# Designing a nanobody against an EthD domain protein, one round at a time

The target is an EthD domain-containing protein from Pseudomonadota.

Target sequence: MHKLVALYHEPADRDHFRTHLLEVHLPIVRRFPRLRAMRVAFDLVDASGASSYFAMVECGFDDQADLQEALASPAGIEASQDVPNYAGAGVTILTFDSYDALQGDMA

Starting nanobody, the first baseline: QVQLQESGGGLVQPGGSLRLSCAASGSISSFQAMGWYRQPPGKQREWVATIWLPGVLNYADSVKGRFAISRDNAKNTVYLQMNDLKPEDTAVYYCNALGAKGQSWGQGTQVTVSS

Predicted structure:
């Protein structure tokens, strides 16, 4: 599975961030073609208790080509235009291949 | 904060070409999205083009096939190549970037397409 993870830095207004992400942004992402999985987490903490990240969104696709097609789609364009409306404090985006290490799918 | 500075605007005849540049004061390799917006006279700012990690290029319908966005990480610069310019392309063009430290905007560069 090929994944995109967005790590959102601590926003100036947590309630605005949470409401906009859930009610505006994620509905756009749900329209991505060939999206297989989407997970969201809030209130991230690290070992210090003072995490630089507030929230994470994970999107899963069958491969990198499907991720690229989704980002180039009408919904992908809408999503890219919407990010500044709630993520003005910053976002870090990672893309990678992933496997289920418990199932032994390492190759 | 990374500062963005646009250049390359000017006066051009319909059908002409311009290349806009957006120079960053620091590394652009950490930006997740960089793009161009424009504000036509008397209108709201509108989206033009985005170069998105992992290298996806998106364009507004009004500029598809005429404009091309690109980035050069070694030069810390984003470009907008504008071909077949039309009077309706007249606007102030702004560079925009979003990354780990938030959003940055340039000051704008004027593009005027007039016969």
């Amino acid at each position: 599975m090929h994944k995109l993870v967005a790590l959102y830095h601590e926003p100036a207004d947590r309630d605005h961030f949470r409401t906009h992400l859930l009610e505006v942004h994620l509905p756009i992402v749900r329209r991505f073609p060939r999206l297989r999985a989407m997970r969201v987490a809030f209130d991230l903490v690290d070992a210090s208790g003072a995490s630089s990240y507030f929230a994470m969104v994970e999107c899963g696709f069958d491969d990198q080509a499907d991720l690229q097609e989704a980002l180039a789609s009408p919904a992908g364009i809408e999503a890219s235009q919407d990010v500044p409306n709630y993520a003005g404090a910053g976002v870090t985006i990672l893309t990678f291949d992933s496997y289920d290490a418990l199932q032994g799918d390492m190759a | 904060q990374v500062q963005l500075q646009e250049s390359g605007g000017g006066l051009v005849q319909p059908g002409g070409s311009l290349r806009l540049s957006c120079a960053a004061s620091g590394s652009i390799s950490s930006f997740q999205a960089m793009g161009w917006y424009r504000q036509p006279p008397g209108k709201q700012r509108e989206w033009v083009a985005t170069i998105w990690l992992p290298g996806v290029l998106n364009y507004a319908d009004s500029v598809k096939g005429r404009f091309a966005i690109s980035r050069d990480n070694a030069k810390n610069t984003v470009y907008l190549q504008m071909n077949d310019l039309k009077p309706e392309d007249t606007a102030v063009y702004y560079c925009n970037a979003l990354g780990a430290k938030g959003q940055s905007w340039g000051q704008g560069t004027q593009v005027t397409v007039s016969s």

Both the structures and the binding outcomes below are computed from models of the two proteins together; none has been measured.

## 1. Pro54, Val56 and Leu98

Do Pro54 to Leu, Val56 to Gln and Leu98 to Phe strengthen the binding of the nanobody to the target?

Prediction: No, binding gets weaker, so the baseline stays.

In the baseline, CDR2's Val56 packs against the target's Gln68 and Leu71, while CDR3's Leu98 sits against its Val83 and Val91. Pro54, also in CDR2, only grazes Gln68. The changed version has no reliable modelled pose, so its new contacts are unknown. Polar Gln probably suits the greasy side of Val56's pocket less well, but the three changes can't be separated.

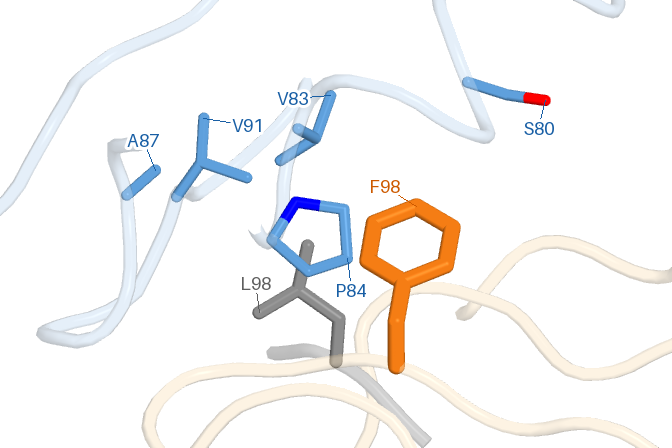
Leu98 to Phe, with the old side chain in gray, the new one in orange and target residues including Val83, Pro84 and Val91 in blue. Only one of the repeated predictions is pictured each time, with dashes for its possible hydrogen bonds; the discussion ignores those that don't recur across predictions.

## 2. Gln32, Lys101 and Gly102

If Gln32 to Gly, Lys101 to Ile and Gly102 to Ile were the only differences from the baseline, would predicted binding remain the same?

Prediction: No, it would decrease. The baseline is kept.

Gln32 in CDR1 packs on the target's Thr92 and Ile93, and its side chain hydrogen-bonds to Ile93's backbone. Gly has no side chain to do either, a likely part of the loss. Lys101 and Gly102, in CDR3, make only light contact around the target's Gly88 to Gly90. No dependable pose shows what the two Ile residues do there.

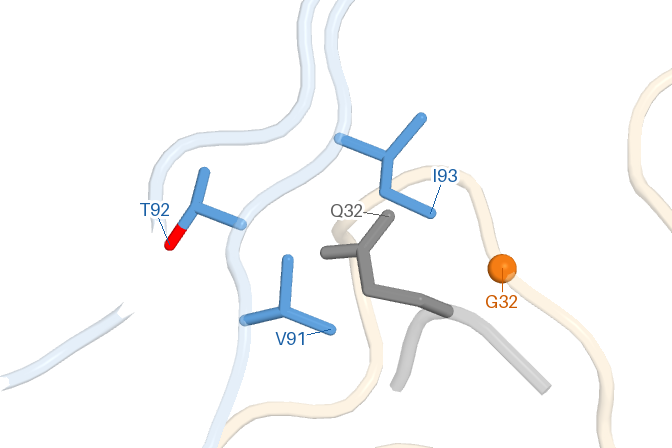
Gln32 to Gly, near the target's Val91, Thr92 and Ile93.

## 3. Trp52, Gly102 and Gln103

What do Trp52 to Ile, Gly102 to His and Gln103 to Arg do to the strength of the complex?

Prediction: They weaken it by a large margin, and the baseline is unchanged.

CDR2's Trp52 spans the target's Leu71, Ser80 and Ile93. Ile is still hydrophobic but much smaller, so it probably covers less of that surface. In CDR3, Gln103 packs on the target's Pro84 and Gly102 lightly meets Gly88, Ala89 and Gly90. With the new pose uncertain, the large loss can't be pinned on any one change.

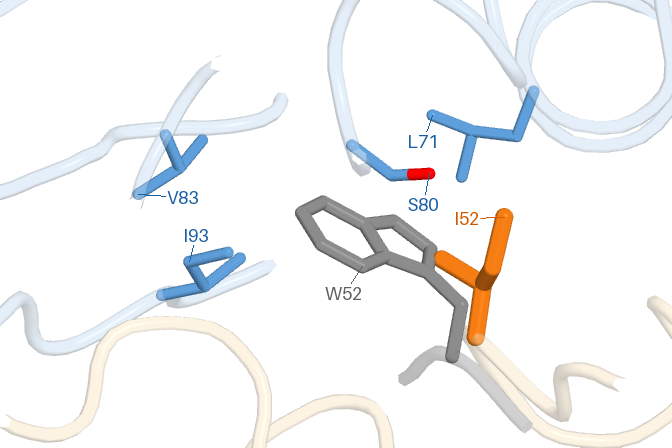
Trp52 to Ile, near the target's Leu71, Ser80, Val83 and Ile93.

## 4. Pro54, Asn58 and Ala100

Hypothetically, would Pro54 to Met, Asn58 to Tyr and Ala100 to Leu make this nanobody worse at binding the target or better?

Prediction: Worse. The baseline carries on as it was.

Asn58, in CDR2, uses its side chain to hydrogen-bond to the backbone of the target's Leu71, and also packs on Ile77. Ala100, in CDR3, works through its own backbone, bonding to the target's His9 and Val91. All three replacements are bulkier, which may crowd these spots, but the model settles on no clear pose to confirm it.

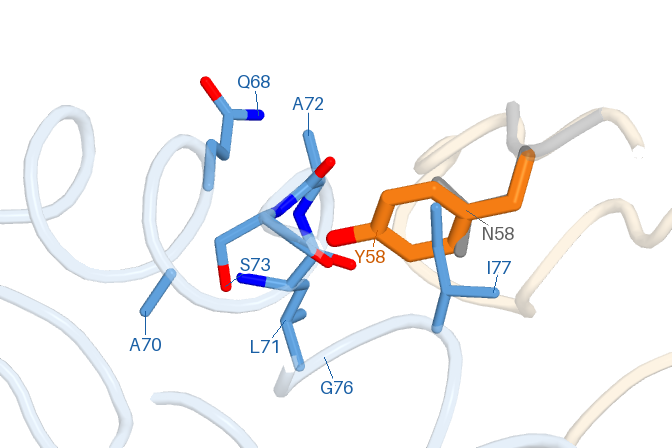
Asn58 to Tyr, laid onto the earlier design's pose, near the target's Leu71, Ala72 and Ile77.

## 5. Gln32, Val56 and Asn58

Do Gln32 to Leu, Val56 to Leu and Asn58 to Leu strengthen the binding of the nanobody to the target?

Prediction: No, binding gets weaker, and the baseline remains.

Two of these residues, Gln32 and Asn58, offer side-chain hydrogen bonds to the target's backbone, at Ile93 and Leu71. Leu can make neither, which plausibly costs more than its added greasiness returns. Val56 to Leu is a subtler swap, one hydrophobic residue for a slightly larger one. The variant's own contacts are not reliably modelled.

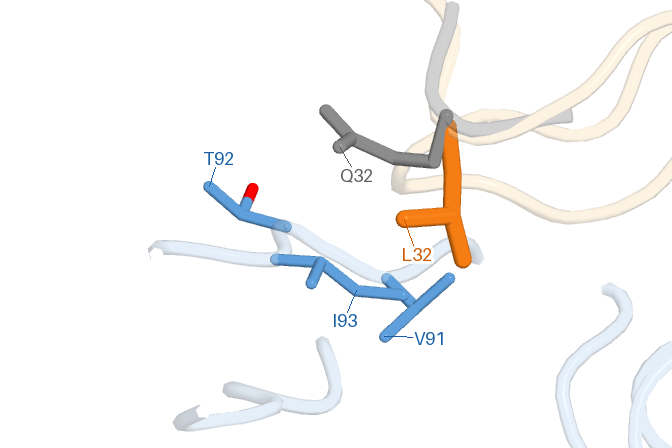
Gln32 to Leu, laid onto the earlier design's pose, near the target's Val91, Thr92 and Ile93.

## 6. Leu98, Gly99 and Gly102

If Leu98 to Gln, Gly99 to Leu and Gly102 to Glu were the only differences from the baseline, would predicted binding remain the same?

Prediction: No, it would decrease. None of the three is carried forward.

All three lie in CDR3. Leu98 packs on the target's Val83 and Val91, a hydrophobic setting where polar Gln is probably a poorer match. Gly99 pairs backbone to backbone with Val91, and Gly102 brushes the loop at Gly88 to Gly90. Whether the Gly99 pairing survives is unknown, since no firm pose emerges.

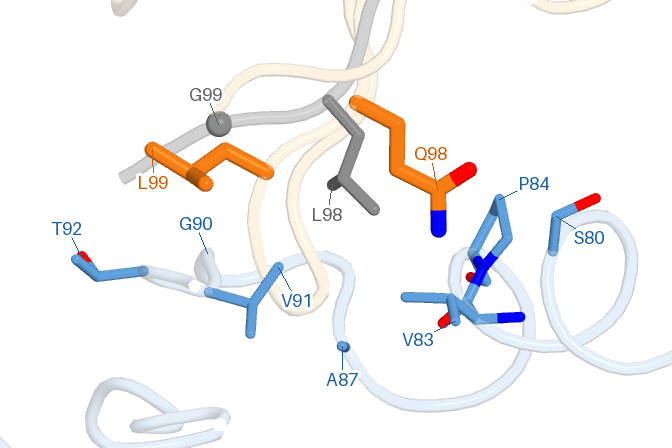
Leu98 to Gln and Gly99 to Leu, laid onto the earlier design's pose, near the target's Val83, Pro84 and Val91.

## 7. Trp52, Val56 and Gly99

What do Trp52 to Phe, Val56 to Leu and Gly99 to Ser do to the strength of the complex?

Prediction: They weaken it, so the baseline holds.

Phe keeps an aromatic ring at position 52 but is smaller than Trp, so it may cover less of the target's Leu71, Ser80 and Ile93. Val56 to Leu stays hydrophobic beside Gln68 and Leu71, and Ser is a small replacement for Gly99, the backbone partner of Val91. Even these mild swaps leave the modelled pose unsure, and their effects are tangled together.

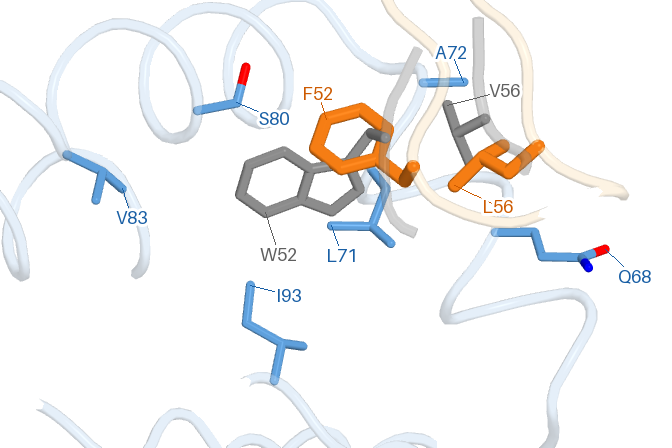
Trp52 to Phe and Val56 to Leu, near the target's Gln68, Leu71, Ser80 and Ile93.

## 8. Ala33

Hypothetically, would Ala33 to Gly make this nanobody worse at binding the target or better?

Prediction: Neither better nor worse. The baseline keeps Ala33.

Ala33 sits in CDR1 without any lasting contact with the target, and Gly makes none either. Removing one small methyl group that touches nothing on the target plausibly changes little.

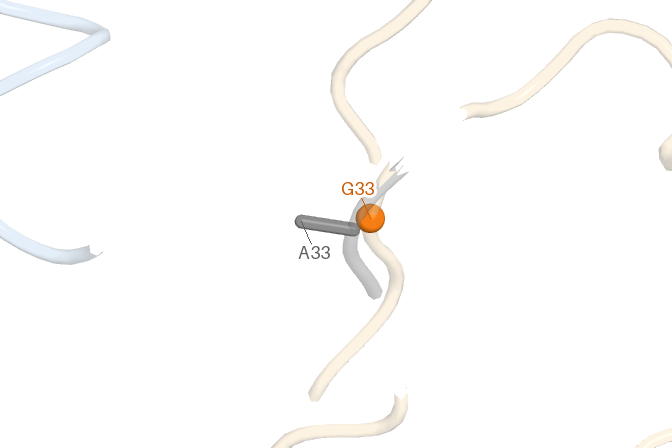
Ala33 to Gly, with no target residue close enough to be drawn.

## 9. Gln32, Leu53 and Pro54

Do Gln32 to Phe, Leu53 to Phe and Pro54 to Asn strengthen the binding of the nanobody to the target?

Prediction: Yes, they strengthen binding by a large margin. All three enter the new baseline.

Phe32 gives up Gln32's hydrogen bond to Ile93 but packs on the target's Val83, Val91 and Ile93. In CDR2, Leu53 only skims Leu71 and Ile93, whereas Phe53 packs on Leu4, Ile93 and Thr95. Asn54 still has only slight contact, with Gln68 and Leu71. Two large aromatic rings against a mostly hydrophobic surface likely drive the gain, though this round can't divide the credit.

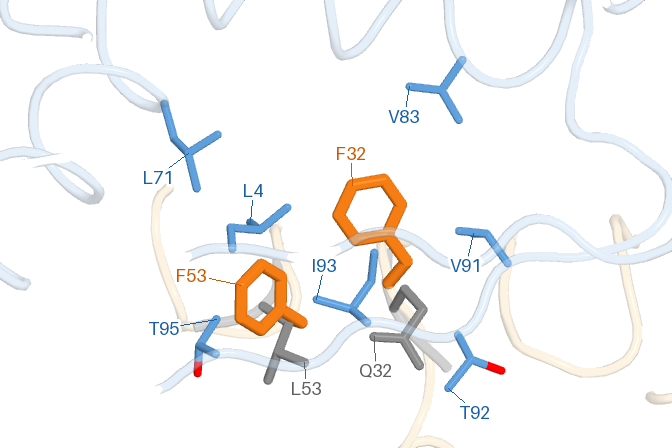
Gln32 to Phe and Leu53 to Phe, near the target's Leu4, Val83, Val91, Ile93 and Thr95.

## 10. Asn58, Asn96 and Ala100

If Asn58 to Ile, Asn96 to His and Ala100 to Pro were the only differences from the baseline, would predicted binding remain the same?

Prediction: No, it would increase. The baseline now includes all three.

Ile58 loses Asn58's hydrogen bond to Leu71 but packs on the target's Ala72 and Ile77. In CDR3, His96 packs on Pro84, which Asn96 merely grazed, and residue 100 trades its backbone pairing with Val91 for a backbone bond to His9. Elsewhere, Trp52 gains a side-chain bond to Leu71's backbone, Phe53 packs on Leu71, and Gln103 bonds to Pro84's backbone. The added packing probably helps, but the source of the gain isn't isolated.

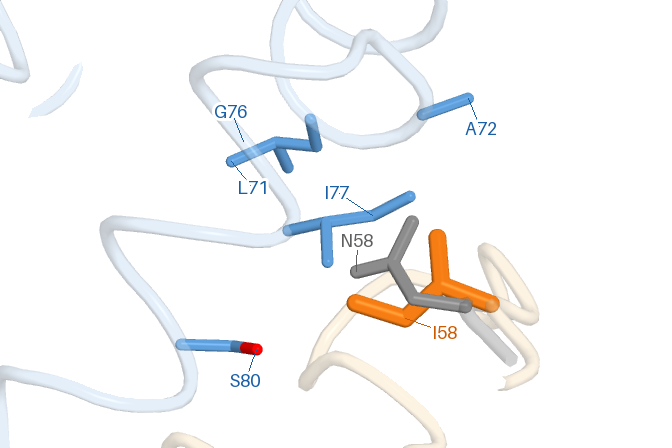
Asn58 to Ile, near the target's Leu71, Ala72, Ile77 and Ser80.

## 11. Ala33 again

What does Ala33 to Leu do to the strength of the complex?

Prediction: It strengthens it, and Leu33 joins the baseline.

Ala33 has no steady contact with the target; Leu33 is long enough to pack on its Ser80. As a single change, it owns this predicted gain, and the extra contact is the likely reason.

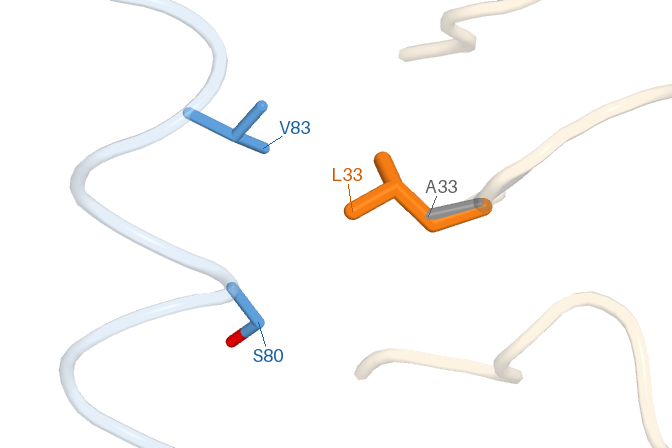
Ala33 to Leu, near the target's Ser80 and Val83.

## 12. Phe53

Hypothetically, would Phe53 to His make this nanobody worse at binding the target or better?

Prediction: Much worse. Phe53 stays in the baseline.

Phe53 packs on the target's Leu4, Leu71, Ile93 and Thr95. His is also aromatic, but smaller and more polar, so it probably sits less comfortably among those mostly hydrophobic neighbors. The variant lacks a trustworthy pose, yet with nothing else altered, the large loss belongs to this position.

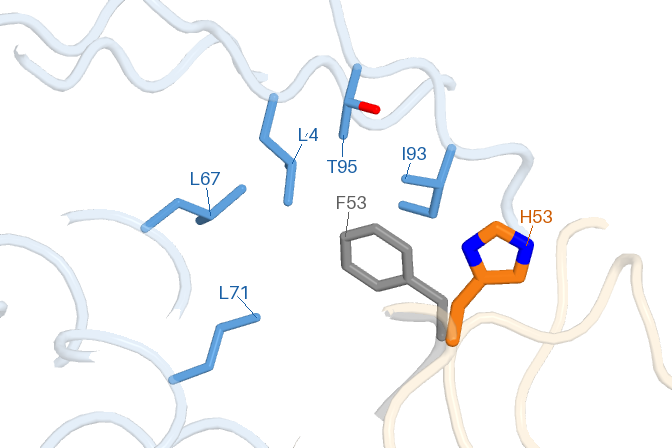
Phe53 to His, laid onto the earlier design's pose, near the target's Leu4, Leu71, Ile93 and Thr95.

## 13. Val56, Pro100 and Gln103

Do Val56 to Leu, Pro100 to Ala and Gln103 to Asn strengthen the binding of the nanobody to the target?

Prediction: No, binding gets weaker. The baseline is untouched.

Leu56 still packs on the target's Leu71 and Ala72 but no longer on Gln68, and nearby Ile58 loses Ala72. Ala100 drops the backbone bond to His9 and pairs with Val91's backbone instead. Asn103 keeps Gln103's contacts with Pro84 and Gly88. The lost packing may contribute, but the blame remains shared.

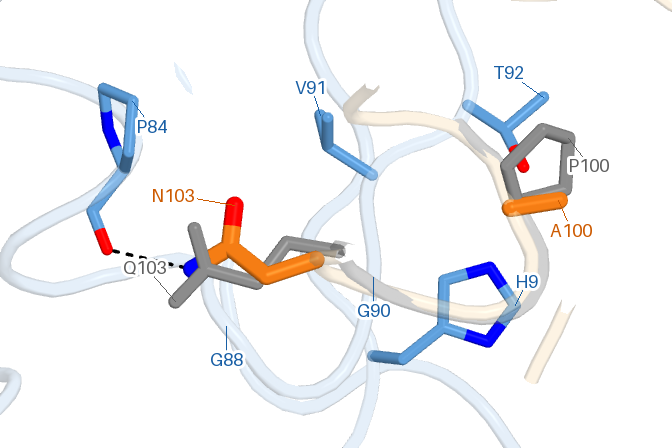
Pro100 to Ala and Gln103 to Asn, near the target's His9, Pro84, Gly88 and Val91.

## 14. Asn54, Ile58 and Gln103

If Asn54 to Leu, Ile58 to Asn and Gln103 to Asn were the only differences from the baseline, would predicted binding remain the same?

Prediction: Yes, it would remain about the same, so the baseline isn't replaced.

Leu54 packs on the target's Gln64, Leu67 and Gln68, where Asn54 had only faint contact. Asn58 regains a side-chain bond to Leu71's backbone but gives up Ala72. Asn103 keeps its hydrogen bonds and loses only packing on Gly88. Phe53 also loses Leu71, and Pro100 its bond to His9. Gains and losses plausibly offset one another.

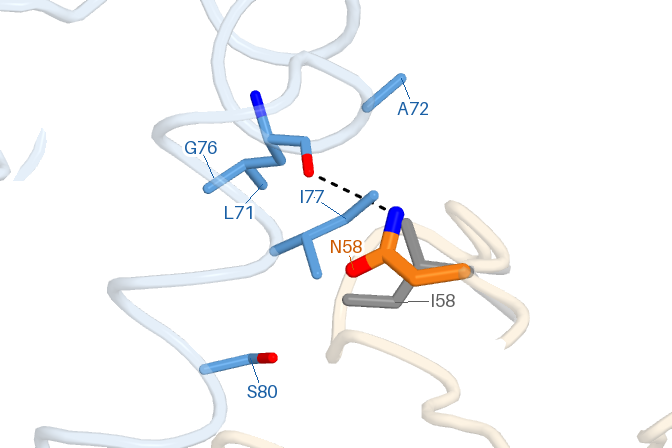
Ile58 to Asn, near the target's Leu71, Ala72, Ile77 and Ser80.

## 15. Leu98

What does Leu98 to Tyr do to the strength of the complex?

Prediction: Nothing notable. Leu98 remains in the baseline.

Tyr98 does more locally: it keeps the target's Val83, Ala87 and Val91, adds Pro84 and Gly90, and its side chain bonds to Ala87's backbone. Meanwhile Phe32 loses Val83, Phe53 loses Leu71 and His96 loses Pro84. The larger residue's gains are probably paid for by its neighbors.

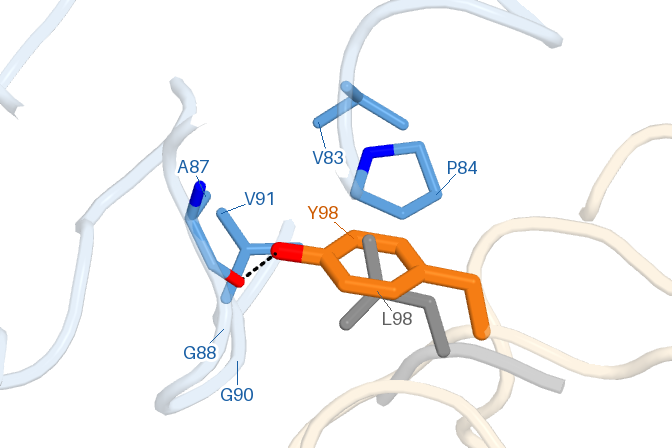
Leu98 to Tyr, near the target's Val83, Pro84, Ala87, Gly90 and Val91.

## 16. Phe32, Ile58 and Gly99

Hypothetically, would Phe32 to Tyr, Ile58 to Val and Gly99 to Arg make this nanobody worse at binding the target or better?

Prediction: Neither better nor worse. The baseline continues unchanged.

Tyr32 adds side-chain hydrogen bonding to the backbone of the target's Val91 and Ile93 but loses Val83. Val58 keeps Ala72 and Ile77. Arg99 loses Gly99's backbone pairing with Val91. The whole pose also shifts: Tyr37 bonds to Gln81, while Leu33 loses Ser80 and Phe53 loses Leu4. So much moves at once that no single change explains the even result.

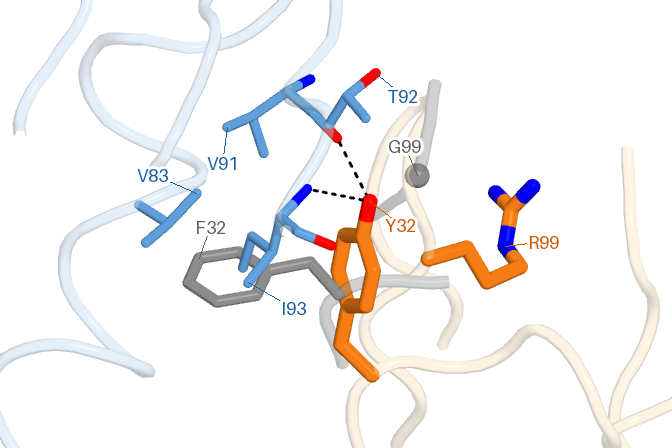
Phe32 to Tyr and Gly99 to Arg, near the target's Val83, Val91, Thr92 and Ile93.

## 17. Pro100

Does Pro100 to Asn strengthen the binding of the nanobody to the target?

Prediction: No, binding stays about the same, and Pro100 is retained.

Asn100 keeps the backbone bond to the target's His9 and adds backbone pairing with Val91. That extra pairing brings no clear predicted benefit, and the contacts don't show why.

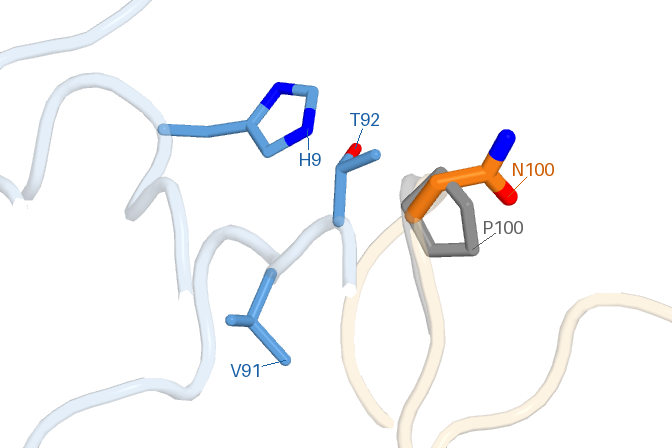
Pro100 to Asn, near the target's His9, Val91 and Thr92.

## 18. Thr50

If Thr50 to Leu were the only difference from the baseline, would predicted binding remain the same?

Prediction: No, it would decrease. Thr50 stays.

Thr50, in CDR2, lightly touches the target's Ser80; Leu50 lightly touches Ser80 and Gln81. Around it, Phe32 loses Val83, Trp47 loses Gln81 and Phe53 loses Leu71, while Tyr37 gains a hydrogen bond to Gln81. The bulkier Leu probably disturbs better-placed neighbors.

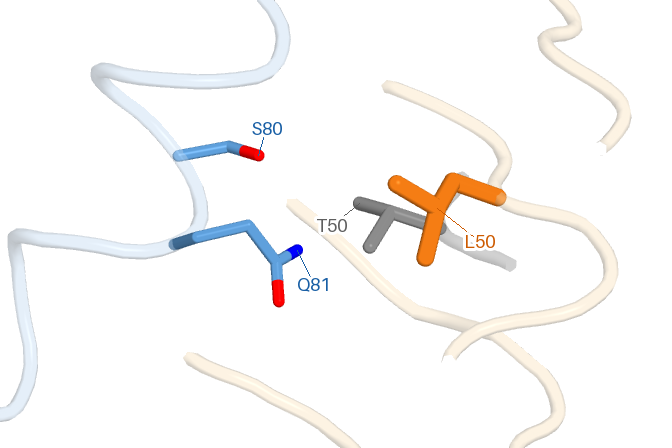
Thr50 to Leu, near the target's Ser80 and Gln81.

## 19. Gly99, Lys101 and Gly102

What do Gly99 to Asn, Lys101 to Arg and Gly102 to Leu do to the strength of the complex?

Prediction: They weaken it by a large margin, and the baseline stands.

Asn99 keeps the backbone pairing with the target's Val91. Arg101 and Leu102 still make only light contact around Gly88 to Gly90. The listed contacts are almost unchanged, so they don't account for so large a loss.

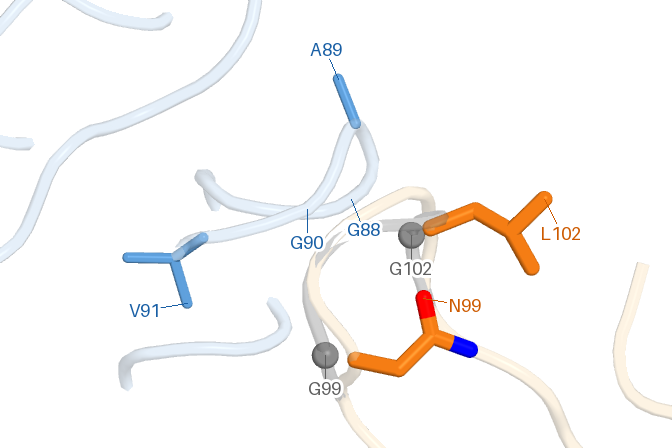
Gly99 to Asn and Gly102 to Leu, near the target's Gly88, Ala89, Gly90 and Val91.

## The final design

The best design is the baseline set in round 11, predicted to bind far better than the start. It carries Phe32, Leu33, Phe53, Asn54, Ile58, His96 and Pro100.

Final nanobody: QVQLQESGGGLVQPGGSLRLSCAASGSISSFFLMGWYRQPPGKQREWVATIWFNGVLIYADSVKGRFAISRDNAKNTVYLQMNDLKPEDTAVYYCHALGPKGQSWGQGTQVTVSS

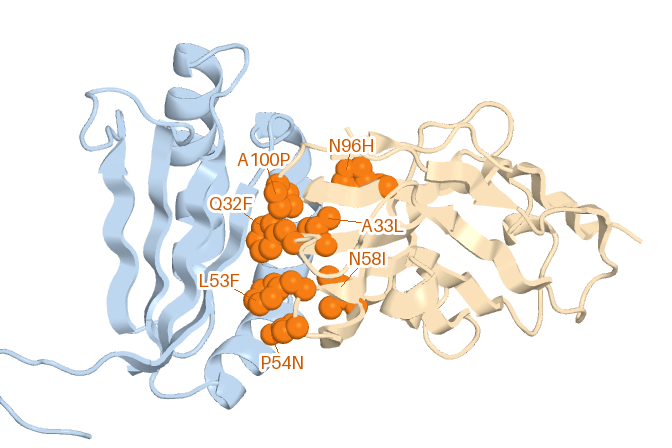
The whole final complex, with the target in pale blue, the nanobody in pale orange and the side chains that differ from the start as orange spheres.

## What this target wants from a binder

The predictions favor broad hydrophobic side chains at the center of the site. Position 53 has the clearest case: Phe reaches the target's Leu4, Leu71, Ile93 and Thr95, and changing it alone to His is very costly. An aromatic residue also looks good at 32, where Phe arrives with a large gain and Tyr appears in an even round, though neither is tested alone. Keep Trp52; both smaller replacements fall in losing groups.

Position 33 rewards reach: Leu touches Ser80 and helps by itself, while Ala and Gly do not touch the target. At 56, Val is the safe choice, since Gln and Leu appear only in losing groups. Position 58 is more forgiving, with Ile, Val and Asn all found in designs that hold up.

In CDR3, a hydrophobic or aromatic residue suits 98, where Leu and Tyr are predicted to perform alike. Position 100 contributes through its backbone, and Pro and Asn come out even. Gln103 anchors at Pro84 and Gly88, and Asn can keep most of those contacts.

Avoid adding bulk where contact is light, as at Thr50. Be cautious at Gly99 and Gly102 too: most changes at 99, and all at 102, sit in losing groups, although none is tested alone. Finally, a new contact is no guarantee of a better prediction, especially when its neighbors lose theirs.